User: The target is a phage P1-related protein from Bacillota, possibly just one domain of it: MQNNCWLPCLEQFNDYAGDWGKYEAVLYEIFKRDFIDTKPNFEDKQVNIRRQPMVNDKEEAFIHITHQDYNKDGERLPDMRRCERIRWVRSFIEKYNCDSSQCSDCDGVKVWEEDKQPKWGGNRIHLLLEEERFMVVIERKNTYFQLVTAFYFEQDHSLRKKIRHYKNSATVIR

The starting design is an 82-residue minibinder: SELEENEKKSKELIAEANKLIEELEALLAKRGESLKGKKHEPEKDAGLVLHYIVSVAVLSHDPKKMGKEIEKLKKLIEEVAQ

Computed backbone of the complex, before any changes:
């Protein structure tokens, strides 16, 4: 009962007998289905991905939602919490407006817009399900949105910081 | 041959990494039992173990990168064992 009724099942690495290649291939097929072969909408505008650059024959957008940032050794290793939640990224964009009043353990998805920062290409919409410690970020463009990233908050302080951003936002959508 | 020596080195590093991961998991389990009911985050411990399991799988064919990962794992084990 902890999960919401629309929240997809996790894609578990253990179901692939420790074979990262098989697991990553399945994650990429899901990504293609969800963002390339079809595309979600947000506020009646299409949500696109950046098709370039490619990293190991996959779009950088795929890497952002499945991998950690570069470490000190220049490696970008998988983020397993993100990988497990590959199906959640599109679902958050499409299903955030669910009626959470009927859920016992869920306050719904918090949605807010932050004004453009120096390194951003536009304002960023944050879709956070606090109870699941997962957030999707899309960027507003003139006629569409662009998927930026998704991440899982391992640390309580990082999640609390984002909740403060939500509470202090002038542009709360939900 | 150089190929046979490289394959042997990779297998040895994978075996070492897996042994260290088991040691880490055992240490985290002991720490979790001693901290029961306190500010312990068992899902964080499980995520840490899973991270290294996957890192070994990803790096299994690159002895140089595997060696670096093994050194990080050793350092973490020392920190947890304190």
């Amino acid at each position: 009962m902890q999960n919401n009724c629309w929240l997809p099942c996790l894609e578990q690495f253990n179901d692939y007998a420790g074979d990262w290649g098989k697991y990553e291939a399945v994650l990429y097929e899901i990504f293609k289905r969800d963002f390339i072969d079809t595309k979600p909408n947000f506020e009646d505008k299409q949500v696109n991905i950046r098709r370039q650059p490619m990293v190991n024959d996959k779009e950088e957008a795929f890497i952002h939602i499945t991998h950690q940032d570069y470490n000190k050794d220049g490696e970008r290793l998988p983020d397993m919490r993100r990988c497990e939640r590959i199906r959640w990224v599109r679902s958050f964009i499409e299903k955030y407006n669910c009626d959470s009043s009927q859920c016992s353990d869920c306050d719904g998805v918090k949605v807010w817009e932050e004004d453009k920062q120096p390194k951003w290409g536009g304002n960023r919409i944050h879709l956070l399900l606090e109870e699941e410690r997962f957030m999707v970020v899309i960027e507003r463009k003139n006629t569409y949105f662009q998927l930026v990233t998704a991440f899982y908050f391992e640390q309580d302080h990082s999640l609390r910081k984002k909740i403060r951003h939500y509470k202090n936002s002038a542009t709360v959508i939900r | 041959s150089e190929l046979e020596e490289n394959e042997k080195k990779s297998k040895e590093l994978i075996a070492e990494a897996n042994k260290l991961i088991e040691e880490l998991e055992a240490l985290l389990a002991k720490r979790g039992e001693s901290l029961k009911g306190k500010k312990h985050e068992p899902e964080k411990d499980a995520g840490l173990v899973l991270h290294y399991i996957v890192s070994v799988a990803v790096l299994s064919h690159d002895p140089k990168k595997m060696g670096k990962e093994i050194e990080k794992l050793k350092k973490l084990i020392e920190e947890v064992a304190q």

Where is the site?

Reply: It spans the target's helical residues Phe13, Trp20, Met80 and Arg81, loop residues such as Asp73, Leu77, Pro78 and Glu154, and strand residues Arg133 and Tyr152. All structures and binding effects here come from computer models, not measurements. The starting binder has no reliable placement on the target. Each round is compared with the reference, the best design so far.

User: What happens when the binder's His40, in helix 2, goes to Arg?

Reply: Predicted affinity rises, and this becomes the reference. The binder now settles into a defined position, with Arg40 forming a salt bridge to the target's Glu154 and a hydrogen bond to its backbone. It also lies against the target's Arg133, where the nearby acid probably offsets the repulsion between like charges.

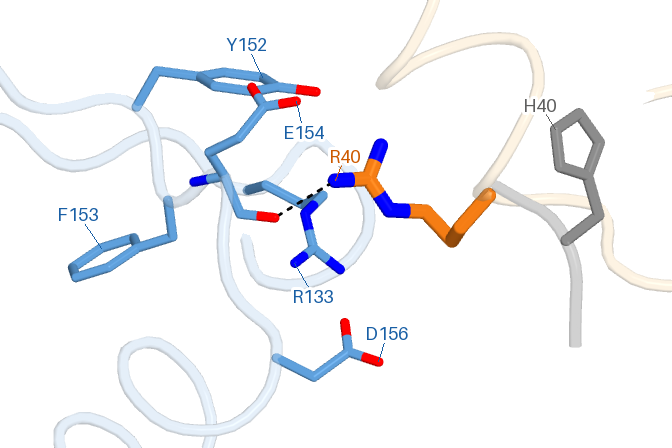
His40 to Arg near the target's Arg133 and Glu154, with the old binder overlaid on the new pose, the old side chain gray, the new one orange and target residues blue. Throughout, dashed lines are the polar contacts of just the one model drawn; only those that persist from model to model count as bonds in the text.

User: And Lys44 to Arg, one turn along?

Reply: That is predicted to bind worse. Lys44 only grazes the target's Glu154 and Gln155, yet with Arg the binder's placement becomes uncertain. The charge is unchanged, and such light contacts don't explain the loss.

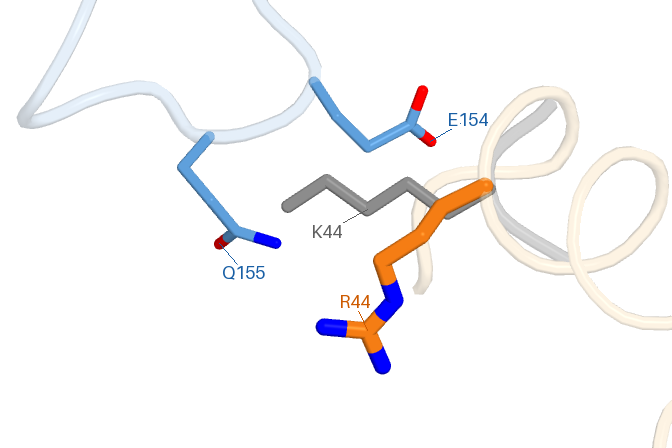
Lys44 to Arg, overlaid on the earlier design's pose, beside the target's Glu154 and Gln155.

User: What about Lys72 to Ser, in helix 3?

Reply: Predicted affinity falls sharply. Lys72 makes a salt bridge with the target's Asp73, and the short, neutral Ser leaves no dependable pose. That charge pair may help hold this reference in place.

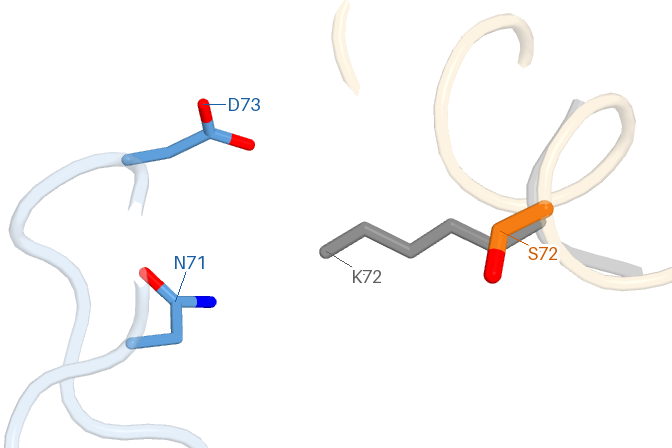
Lys72 to Ser, with the target's Asn71 and Asp73.

User: How does His51 to Thr fare?

Reply: It is predicted to be very damaging. His51, in helix 2, rests against the target's Leu77, whereas the Thr variant finds no clear position. A small, branched side chain probably cannot replace the ring's flat surface.

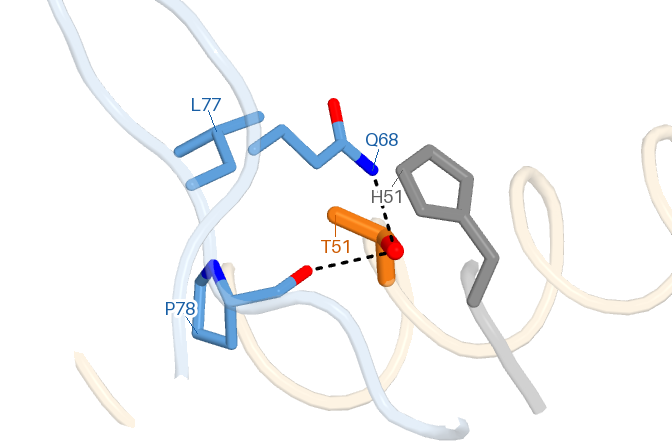
His51 to Thr, with the target's Gln68, Leu77 and Pro78.

User: Suppose Ser55 goes to Asp and Glu69 to Met together.

Reply: The pair is predicted to diminish binding. Both original residues, in helices 2 and 3 respectively, brush the target's Leu77, and the variant's pose is unresolved. Asp may sit poorly beside a hydrophobic leucine, but the two effects cannot be separated.

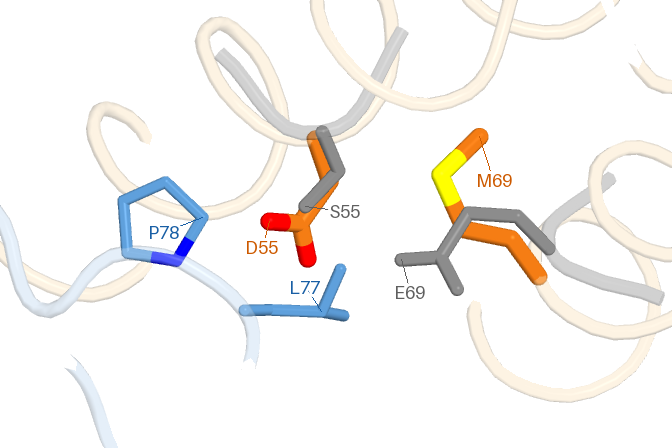
Ser55 to Asp and Glu69 to Met, near the target's Leu77 and Pro78.

User: And Glu69 to Gly alone?

Reply: Predicted affinity is much lower, with no trustworthy pose. Losing a faint contact with the target's Leu77 hardly accounts for that. Glycine's flexibility may instead weaken helix 3.

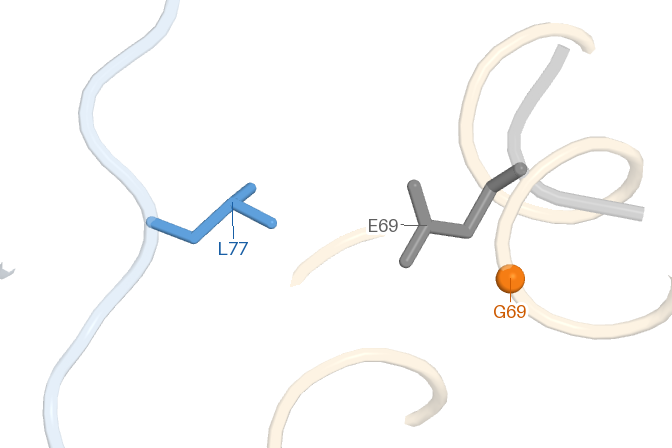
Glu69 to Gly beside the target's Leu77.

User: What do Leu50 to Phe and Lys68 to Leu do together?

Reply: They are predicted to be tolerated, with about the same affinity, so the reference stays. Leu50, in helix 2, contacts the target's Phe13 and Met80, and the larger Phe also reaches Trp20, Tyr23 and Pro78. In helix 3, Leu gives up Lys68's contact with the target's Asp73.

The binder also shifts. Its Ile53 replaces Val54 against the target's Phe13, Val54 leaves the target's Met80, and Val58 trades the target's Trp20 for Leu77. Gains and losses may cancel.

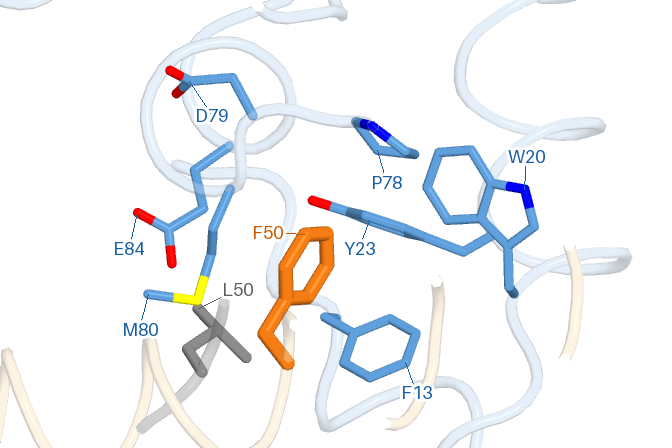
Leu50 to Phe among the target's Phe13, Trp20, Tyr23, Pro78 and Met80.

User: How about His51 to Ile?

Reply: This variant is predicted to bind far worse. The ring's contact with the target's Leu77 gives way to an uncertain placement. Since Thr does likewise, hydrophobicity seems no substitute for histidine's shape or polar nitrogens.

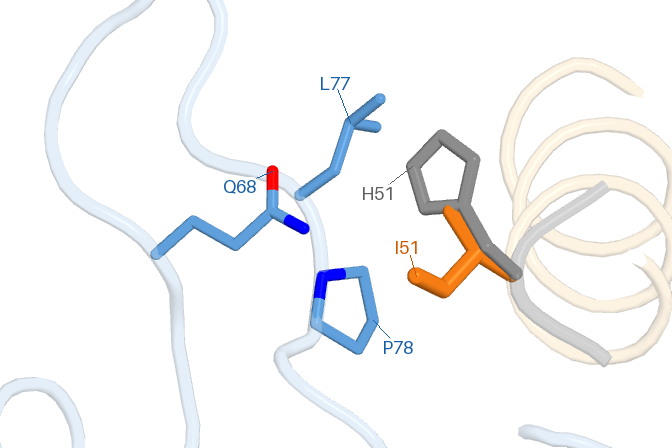
His51 to Ile, overlaid on the earlier design's pose, near the target's Gln68, Leu77 and Pro78.

User: What comes of Ala57 to Val, in helix 2?

Reply: Predicted affinity drops steeply. Ala57 just reaches the target's Gly18 and Trp20, and with Val no convincing pose emerges. Valine branches right beside the backbone, which may crowd this spot or strain the helix.

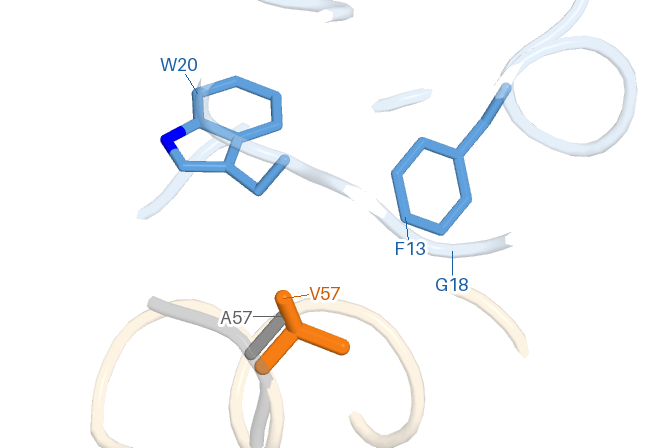
Ala57 to Val, with the target's Phe13, Gly18 and Trp20.

User: And Lys72 to Ala?

Reply: It is predicted to diminish binding greatly. The salt bridge to the target's Asp73 goes, along with any settled pose. Ala suits helices well, so the missing long, charged side chain is the likelier cause, as with Ser.

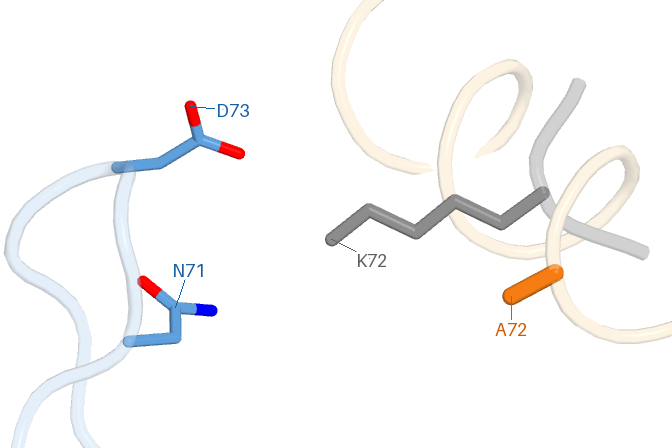
Lys72 to Ala, with the target's Asn71 and Asp73.

User: What if Lys44 goes to Glu and Ile53 to Thr?

Reply: Together they are predicted to be highly damaging, and the binder's position becomes unclear. Lys44 skims the target's Glu154 and Gln155, and Ile53, also in helix 2, skims its Phe13. Glu could repel Glu154 and Thr offers less hydrophobic surface, but neither mutation is tested alone.

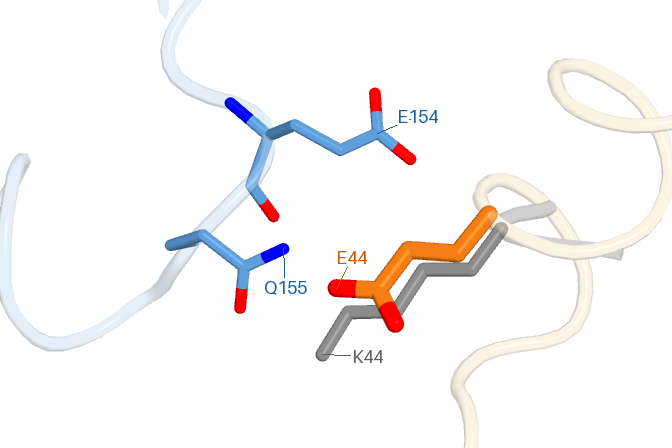
Lys44 to Glu, overlaid on the earlier design's pose, near the target's Glu154 and Gln155.

User: What about Ala57 to Gln?

Reply: That is predicted to bind far better, and it joins Arg40 in the new reference. Where Ala makes only glancing contact, Gln lies against the target's Trp20 and hydrogen bonds to the backbone of Gly18 and Trp20. Unlike Val, it is slender near its own backbone and ends in an amide, which probably lets it reach those polar groups without crowding.

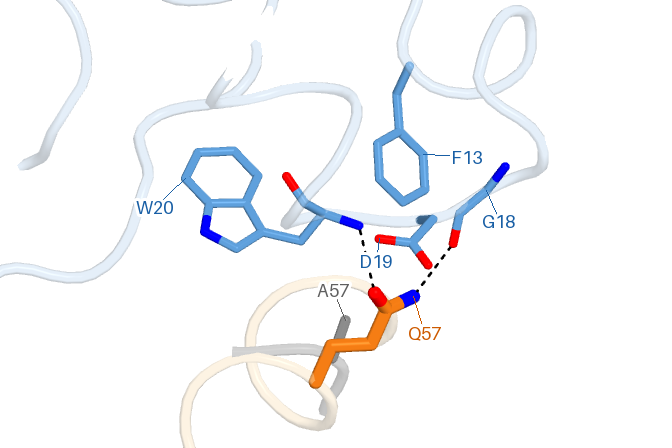
Ala57 to Gln, with the target's Phe13, Gly18, Asp19 and Trp20.

User: How do Ser55 to Tyr and Glu69 to Ile fare together?

Reply: They are predicted to boost binding, and both enter the reference. Ser55 hardly reaches the target's Leu77, but Tyr leans on it and hydrogen bonds to the target's Gln68, a good fit for a ring with a polar tip. Ile69 loses Glu69's faint touch on Leu77 and makes no lasting target contact.

Elsewhere, the binder's Arg40 recovers its salt bridge with the target's Glu154, and His51 gains packing and a backbone hydrogen bond with the target's Met80. Lys72 loses its bridge to the target's Asp73, so that pair seems dispensable here. Tyr55 is a plausible contributor, but no variant isolates it.

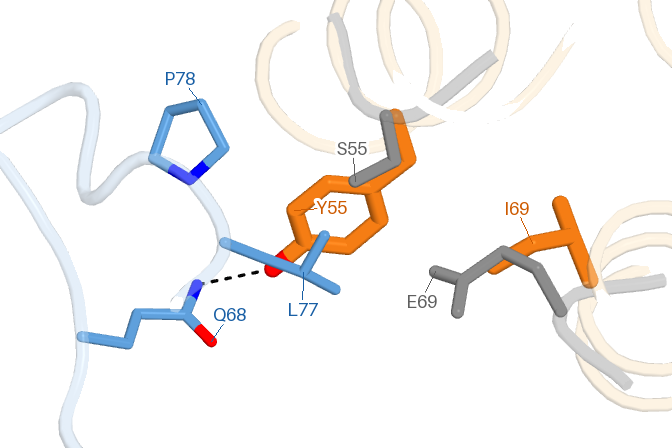
Ser55 to Tyr and Glu69 to Ile, with the target's Gln68, Leu77 and Pro78.

User: And Glu43 to Ala with His51 to Leu?

Reply: Predicted affinity is far lower. Glu43, in helix 2, has a backbone hydrogen bond to the target's Arg81, which disappears with Ala. His51 sits against the target's Asp79 and Met80 and bonds to the Met80 backbone, whereas Leu only grazes Pro78 and Met80.

The binder moves, picking up contacts from Leu50 to the target's Asn14 and Ile53 to its Phe13. Arg40 loses its contact with the target's Arg133 and its bond to the Glu154 backbone. The result fits the other His51 replacements, though Ala43 may contribute.

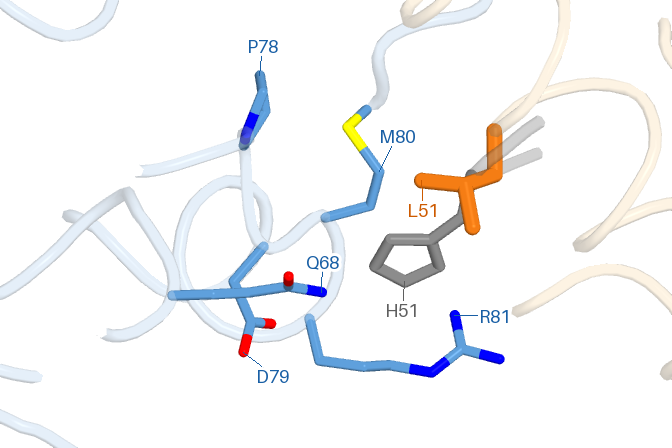
His51 to Leu near the target's Pro78, Asp79, Met80 and Arg81.

User: What does Lys9 to Arg do, in helix 1?

Reply: Predicted affinity is essentially unchanged, and the reference stays. Neither side chain keeps a contact with the target, and the charge is conserved.

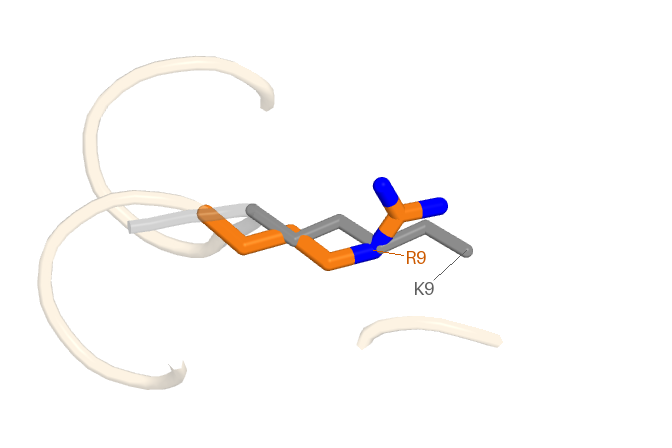
Lys9 to Arg, with no target residue close enough to draw.

User: Which design is best overall?

Reply: The one carrying Arg40, Tyr55, Gln57 and Ile69, which is predicted to bind far better than the start and has a confidently modelled interface: SELEENEKKSKELIAEANKLIEELEALLAKRGESLKGKKREPEKDAGLVLHYIVYVQVLSHDPKKMGKIIEKLKKLIEEVAQ

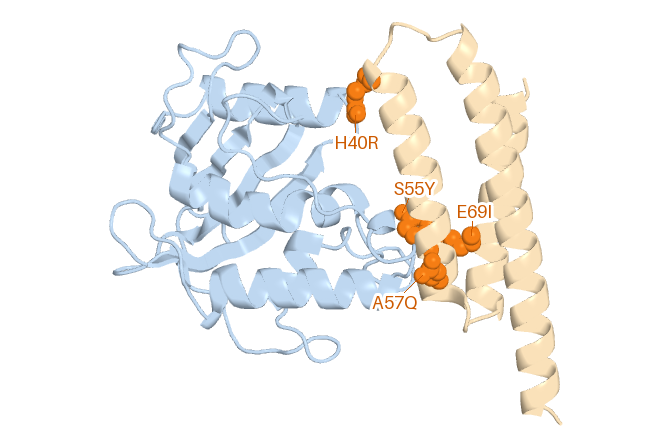
The final complex, target pale blue and binder pale orange, with side chains that differ from the start as orange spheres.

User: What does this target want from a binder?

Reply: The predictions favor a hydrophobic face on helix 2, with Leu50, Val54, Val58 and Leu59 covering the target's Phe13, Trp20, Leu77, Pro78 and Met80 between them. Around it they favor side chains that both pack and hydrogen bond: Arg40 at the target's Tyr152 and Glu154, His51 at its Met80, Gln57 at its Gly18 and Trp20, and probably Tyr55 at its Gln68 and Leu77. On helix 3, Lys65 and Lys68 supply positive charges for the target's Glu75 and Asp73.

They disfavor Thr, Ile and probably Leu at binder position 51, Val at 57, Gly at 69 and Arg at 44. Shortening Lys72 is also predicted to be costly, at least while it pairs with the target's Asp73.